The target was a molecular chaperone from Enterobacterales, possibly a single domain of it.

Target sequence: MNIKTVNIKAWIMGLLGLWAIMALPAHAGLMLGQTRLVYHQSDKVQSISLQNSGDGAYLIQAAVTSWDDTKTRSSAFTVLPPLFRIEGNSANVMRVIRTGGDFPADRESLFRLRINAIPAGVVPRESDGQQDKVDASLSISLGMNIKFIYRPDNLPMTPKQAYSRLTFTRTSNAVVVVNPTPYYQTFSWLNLAGESINLNKAPSMLAPFGQVTYSLTGLAGKAADKVTWAMMTDFGGESKPQNGVLQSH

Starting minibinder: MKKIITITIEQDEGKTKASHAYNDEPPYVYDEDFKGFGDHLAKTINKKFSKKEKKKLIKQIKKHFPEPDKKNKPAQKFYKQIKKLIKKLKKN

Folding the sequences together gives this model.
């Protein structure tokens, strides 16, 4: 198996995807290199970079956690190193390996990759204990979470084929969207019958074989039935626009 | 007695919350627009800290919150609040 070739291609495609999103997980001088991480069943390792563009150093704690609770660490995946110091104006690469878990073979499983950062630095021992006991200090706590997706081998369609496979059904005052695919599908944007959906307030993701409902109050009698959308890709970019039609129930 | 300003930033799926607190007092919490973050934090620091202590805080704030990539709109929005904060601390 040629891990080097696979890793190089993933890095290049990941970098190209950065420009499509415009909003990497980044604050306080720290930035992750990706907005999500896909771990294929056949992968031995996956990598993600962390960059510190500030002058201050941080202690970094990294883990894969359950999707539902960022405080519940998963036993199925381990981040290496799980704890490290990142210096100012430097970068580091984290690696994720599978260490267990029993996952459905017919669909993706969803987790979070969580990064905690707190300031680290050289503390002068002399000034710490001697003169000025009243001292002003700044404490920073940074949490960054991205999707971590486990993908089994041999799913019956590719991710690209799945982008168009949603169905949209209008009820009296809502649209039910069904995802009949084995993939988590996250909208980059969604337009239902001419109305742009605010994905910051409404659900943005459909689980494998799951559904979500969008309320369309005030326009329930509207004749327009066109639906357009784009998906977030594995590398954090945006798919080509997809087109569909609201069906009647 | 130590005076601590805590700044917490939590980013989850592109949604960001920020907060600040003085010592163990209840935090002020801010949504993704960070509206008021700089003004409210400056008011707290100007009330609780001396001129010498403020100079130290300004150095620490600059050290940990450099200007982000101009293409990173959420980080730029927060940085505008940091710049506003520093400006208000220097005026007092």
């Amino acid at each position: 198996m040629n891990i080097k070739t696979v890793n190089i291609k993933a890095w290049i495609m990941g970098l190209l995807g950065l420009w499509a999103i415009m909003a990497l997980p980044a604050h306080a001088g720290l930035m992750l290199g990706q907005t999500r991480l896909v771990y294929h069943q056949s992968d031995k390792v996956q990598s993600i970079s962390l960059q510190n563009s500030g002058d201050g150093a941080y202690l970094i704690q990294a883990a894969v956690t359950s999707w539902d609770d960022t405080k519940t660490r998963s036993s199925a995946f381990t981040v290496l190193p799980p704890l490290f110091r990142i210096e100012g104006n430097s970068a580091n690469v984290m690696r994720v390996i599978r260490t267990g878990g029993d996952f459905p073979a017919d669909r993706e499983s969803l987790f979070r990759l969580r990064i905690n950062a707190i300031p680290a630095g050289v503390v002068p021992r002399e000034s710490d204990g001697q003169q000025d006991k009243v001292d002003a200090s700044l404490s920073i706590s940074l949490g960054m979470n991205i999707k971590f997706i486990y993908r089994p081998d041999n799913l019956p369609m590719t991710p690209k084929q799945a982008y168009s496979r949603l169905t949209f059904t209008r009820t009296s005052n809502a649209v039910v969207v069904v995802n009949p695919t084995p993939y988590y599908q996250t909208f980059s944007w969604l337009n239902l019958a001419g109305e742009s959906i605010n994905l910051n307030k409404a659900p943005s993701m459909l689980a494998p074989f799951g559904q979500v409902t969008y309320s369309l109050t005030g326009l329930a009698g509207k004749a327009a039935d066109k639906v357009t959308w784009a998906m977030m890709t594995d590398f954090g970019g945006e798919s080509k626009p997809q087109n569909g039609v609201l069906q009647s129930h | 007695m130590k005076k601590i300003i805590t700044i917490t930033i939590e980013q989850d799926e592109g949604k960001t919350k920020a907060s600040h607190a003085y010592n163990d007092e209840p935090p002020y919490v801010y949504d993704e627009d960070f509206k008021g973050f700089g003004d409210h934090l400056a008011k707290t620091i100007n009330k609780k800290f001396s001129k010498k202590e403020k100079k130290k805080l300004i150095k620490q704030i600059k050290k940990h919150f450099p200007e982000p990539d101009k293409k990173n709109k959420p980080a730029q929005k927060f940085y505008k609040q940091i710049k506003k904060l520093i400006k208000k601390l220097k005026k007092n």

All structures and outcomes here are computed predictions rather than measurements, and real binding may differ.

## Mutant 1: K3R, E10Y, L57Y

Together, K3R, E10Y and L57Y were predicted to diminish binding relative to the starting design, which remained the baseline. On the binder's first strand, Tyr10 lacked the glutamate's salt bridge to target Arg114 and its hydrogen bond to Asn145, while Arg3 no longer paired with the backbone of target Asp135. In helix 2, the bulkier Tyr57 reached beyond target Ala136 to Ser137 and Leu138, and the binder shifted. Losing the salt bridge plausibly contributed, but no substitution was tested alone.

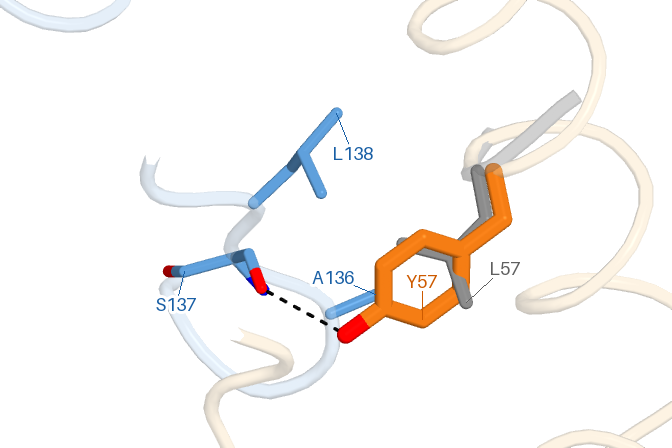
L57Y near target Ala136, Ser137 and Leu138, with the old binder overlaid on the new pose, the old side chain gray, the new one orange and target residues blue. In every panel, a dashed line is a polar contact in that particular model; the text goes by what most predictions agree on, which may be fewer bonds.

## Mutant 2: Q11L

With Q11L, predicted binding was weaker. Gln11, in strand 1, had rested against target Pro25 and hydrogen-bonded to the backbone of Ala26. Leucine touched Ala26 and kept the backbone pairing with target Gly143 and Asn145, but its side chain cannot form hydrogen bonds, which probably explained the cost.

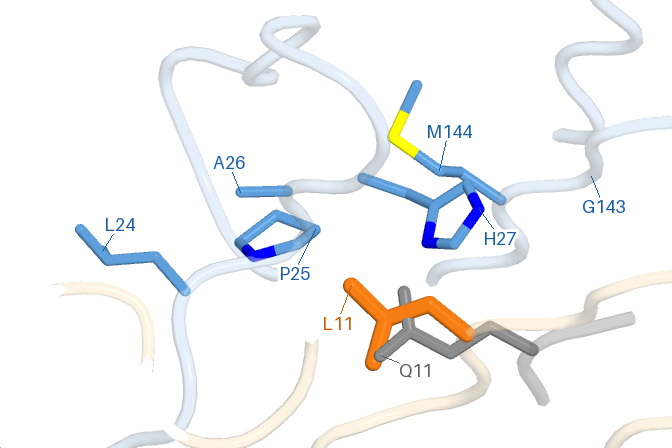
Q11L beside target Pro25, Ala26, His27 and Gly143.

## Mutant 3: I7Y, K71F, P74T

The combination of I7Y, K71F and P74T was predicted to be very damaging. Tyr7 kept the isoleucine's strand pairing and contact with target Leu138, and also reached Ile140. Binder Phe71, in a loop, found no stable partner, Thr74 in helix 3 only grazed target His27, and binder Gln11 lost a hydrogen bond to target Asn145. These modest changes did not explain so large a drop.

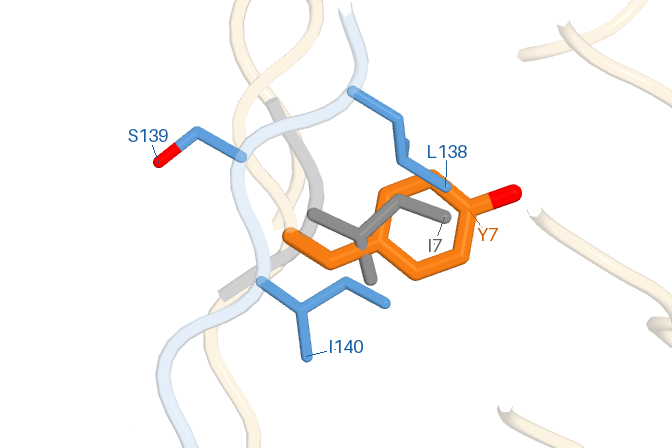
I7Y with target Leu138, Ser139 and Ile140.

## Mutant 4: I5Y

I5Y was predicted to be advantageous and joined the baseline. This strand 1 position kept its backbone hydrogen bonds to target Ser137 and Ser139 but gave up its contact with Leu138. The gains lay elsewhere: binder Leu57 now met target Leu138, and binder Gln11 and Thr16 engaged target His27. The benefit may therefore have been indirect.

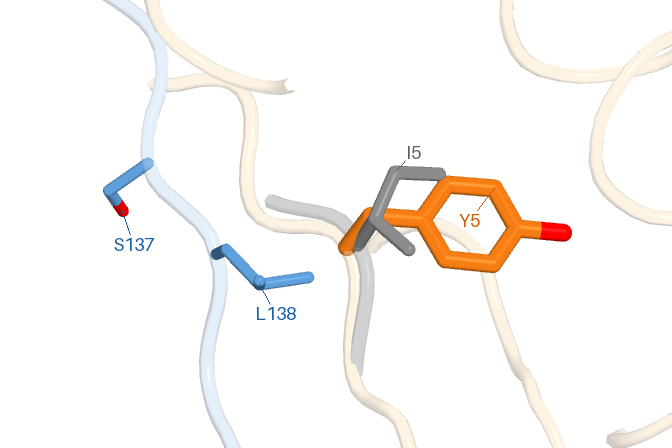
I5Y next to target Ser137 and Leu138.

## Mutant 5: Y5F, T16F, F49L

Predicted binding was weaker with Y5F, T16F and F49L. Phe5 preserved the strand pairing, and loop residue Leu49 still touched target Ala136. In strand 2, however, Phe16 lost the threonine's hydrogen bond to target His27, while binder Glu53 and Lys56 lost interactions with target Ala136. Either loss could have mattered.

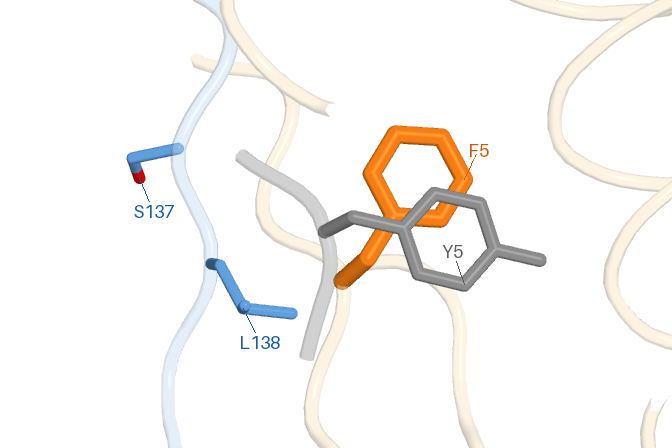
Y5F alongside target Ser137 and Leu138.

## Mutant 6: E53K

E53K was predicted to diminish binding sharply. Glu53, in helix 2, had lain against target Val134 and Ala136, whereas lysine contacted Asp135. Binder Lys3 lost its backbone pairing with that aspartate, and binder Lys56 let go of target Ala136. A positive charge near these lysines may have unsettled this end of the interface.

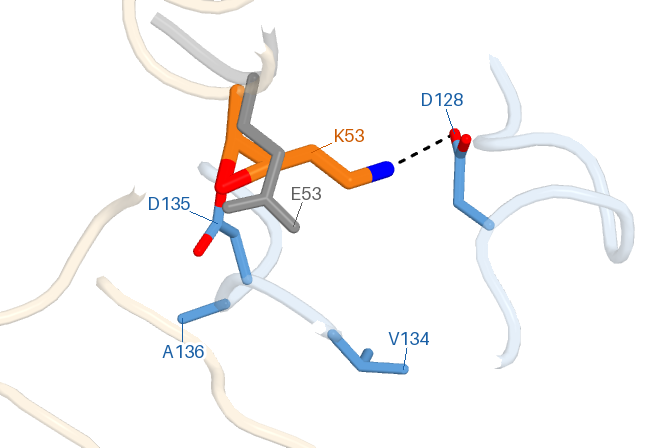
E53K among target Asp128, Val134, Asp135 and Ala136.

## Mutant 7: M1R

M1R was predicted to be damaging. The binder's N-terminal methionine had only brushed target Asp135, and arginine formed no lasting contact despite its complementary charge. Binder Ala75 also lost touch with target Ala26, but the contacts offered no clear cause.

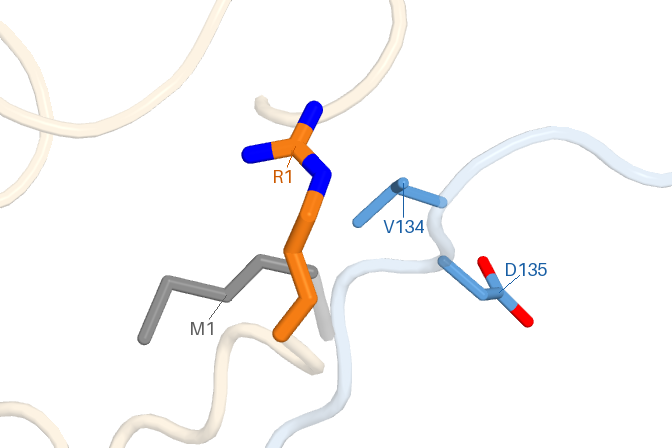
M1R with target Val134 and Asp135.

## Mutant 8: Y5R

With Y5R, predicted binding was much weaker. Arg5 retained the backbone bonds to target Ser137 and Ser139, yet in helix 2, Lys56 came away from target Ala136 and Lys63 lost its backbone bond to target Asp55. A charged side chain here may have suited the lysine-rich binder less than isoleucine or tyrosine did.

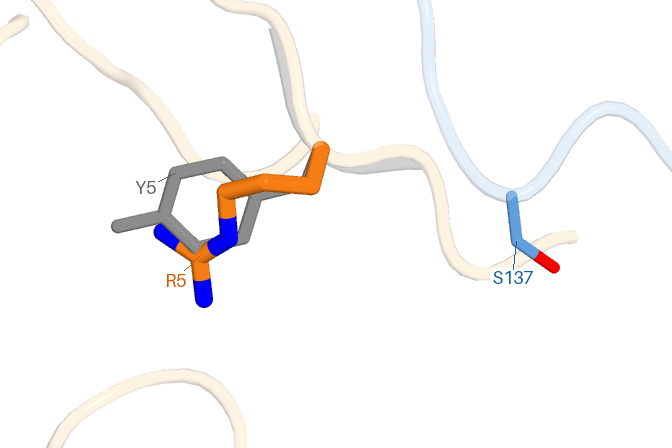
Y5R beside target Ser137.

## Mutant 9: E53N, I61E, A75R

Combining E53N, I61E and A75R was predicted to be highly damaging. The binder moved: Asn53 left target Val134 and Ala136 for a faint contact with target Ile8, and Glu61 lost the isoleucine's light touch on target Leu138. In helix 3, Arg75 met target His27 instead of Ala26, while binder Gln11 lost its hold on that same loop. Crowding by arginine, or a charge at a formerly hydrophobic helix 2 position, might have driven the shift.

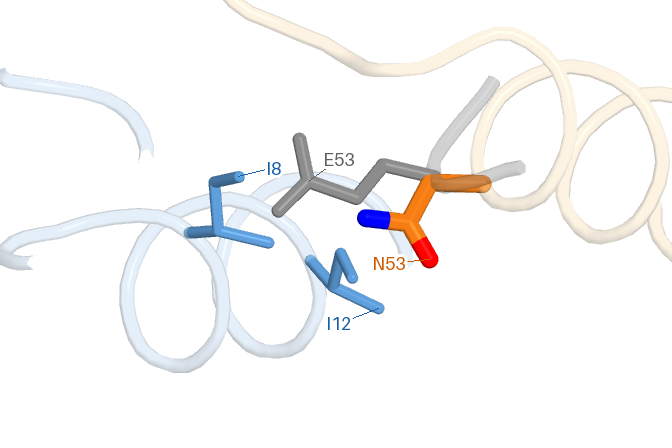
E53N with target Ile8 and Ile12, the old binder overlaid on the new pose.

## Mutant 10: T8E

T8E was predicted to diminish binding. Thr8, in strand 1, had sat against target Ser141, which glutamate hardly reached. Binder Lys63 and Pro66 also lost contact with target Asp55 and Gly29, respectively. Threonine's β-branched side chain favors strands, so it may have steadied this segment.

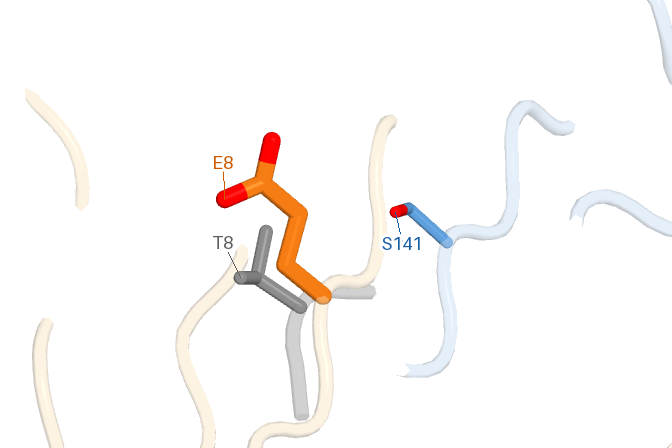
T8E near target Ser141.

## Mutant 11: K63Y

Predicted binding was weaker with K63Y. Lys63, in helix 2, had made backbone hydrogen bonds with target Asp55 and Gly56. Tyrosine instead leaned on target Val123 and Pro124, and binder His64, Pro66 and Asn72 lost contacts with target loops. The new hydrophobic contact apparently did not repay those losses.

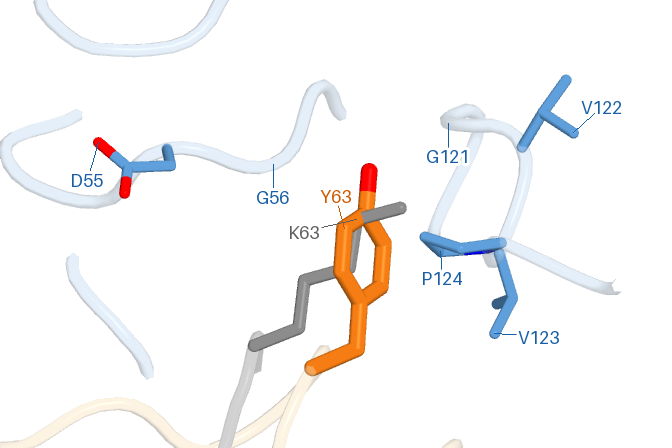
K63Y with target Asp55, Gly56, Val123 and Pro124.

## Mutant 12: H64Y

H64Y was predicted to boost binding and was carried forward with I5Y. Like histidine, tyrosine at this helix 2 position nestled among target Gly56, Tyr58, Pro119 and Ile140, but it hydrogen-bonded to the backbone of Ala57 instead of to Tyr58. The larger ring probably filled this fairly hydrophobic site better, outweighing hydrogen bonds lost by binder Gln11 and Glu13.

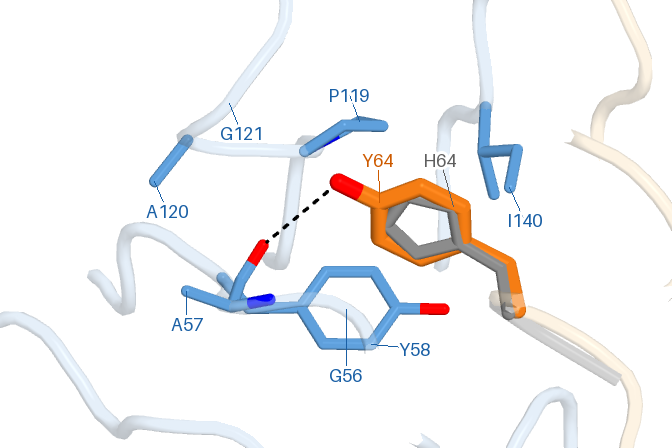
H64Y among target Gly56, Ala57, Tyr58, Pro119 and Ile140.

## Mutant 13: K3R, Y5I, E13D

With K3R, Y5I and E13D, predicted binding was stronger, and all three entered the baseline. Loop residue Asp13 kept the glutamate's salt bridge to target Lys147 and added contact with Trp67. Ile5 restored the original contact with target Leu138, and binder Gln11 regained its hydrogen bond to target Ala26. Arg3 lost the lysine's contacts with target Asp135 and Ala136.

No single substitution could be credited. Tyrosine had earlier beaten isoleucine at position 5, so the reversion may have suited the new background or been offset by its companions.

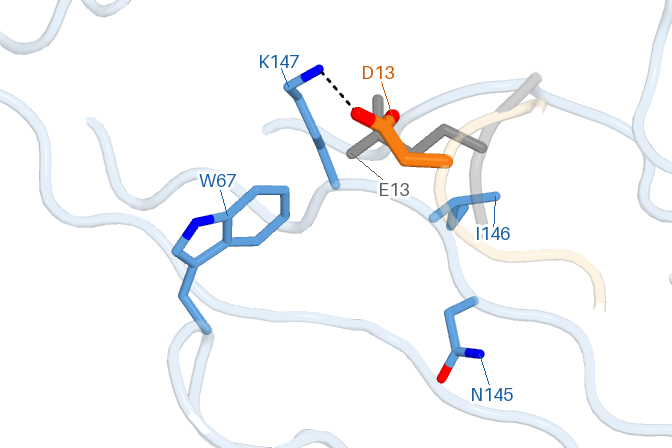
E13D with target Trp67, Asn145 and Lys147.

## Mutant 14: I9T, E10Q, P74L

Together, I9T, E10Q and P74L were predicted to diminish binding greatly. In strand 1, Thr9 still touched target His27 and Leu142, though with a smaller, more polar side chain. Neutral Gln10 lost the salt bridge to target Arg114 and the hydrogen bond to Asn145. Leu74 only skimmed target Ala23, where proline had rested, and binder Gln11 lost hydrogen bonds too. As in mutant 1, removing Glu10 was a plausible but unisolated cause.

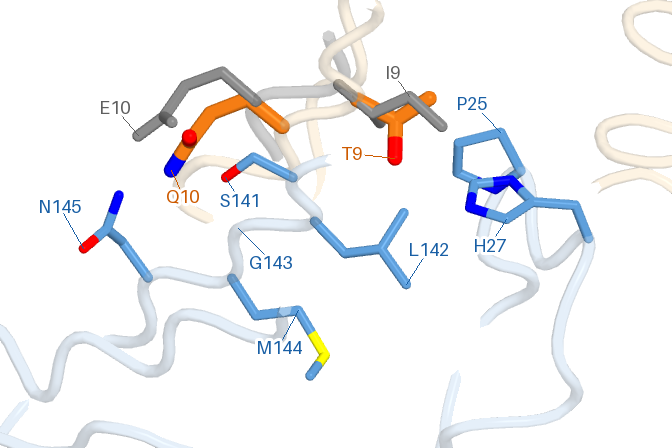
I9T and E10Q near target His27, Leu142, Gly143 and Asn145.

## The resulting design

Mutant 13 was the best overall, with much stronger predicted binding than the start. Because position 5 had returned to isoleucine, its net substitutions were K3R, E13D and H64Y.

Final sequence: MKRIITITIEQDDGKTKASHAYNDEPPYVYDEDFKGFGDHLAKTINKKFSKKEKKKLIKQIKKYFPEPDKKNKPAQKFYKQIKKLIKKLKKN

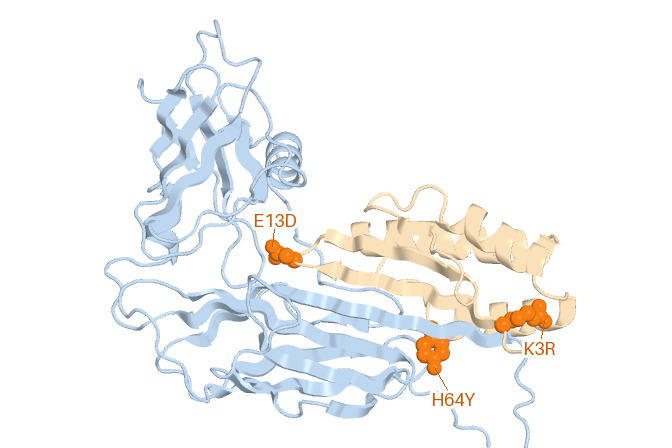
The final complex, with the target pale blue, the binder pale orange and the K3R, E13D and H64Y side chains as orange spheres.

## What this target wants

The predictions favored a binder strand, running from about position 3 to 13, paired backbone to backbone with target Ser137 through Asn145. Hydrophobic Ile7 and Ile9 covered target Leu138 and Leu142, and position 5 accepted isoleucine or tyrosine. Acidic side chains at binder positions 10, 12 and 13 matched target Arg114, Arg112 and Lys147, respectively, while polar Gln11 and Thr16 held the target loop around Ala26 and His27.

In helix 2, the predictions favored tyrosine at 64 against target Tyr58, Pro119 and Ile140, with Lys63 and Glu53 retained. The clearest things to avoid were arginine at binder position 5 and lysine at 53, followed by Arg1, Glu8, Leu11 and Tyr63. Intact strand pairing was not enough, since several mutants kept it and still had weaker predicted binding.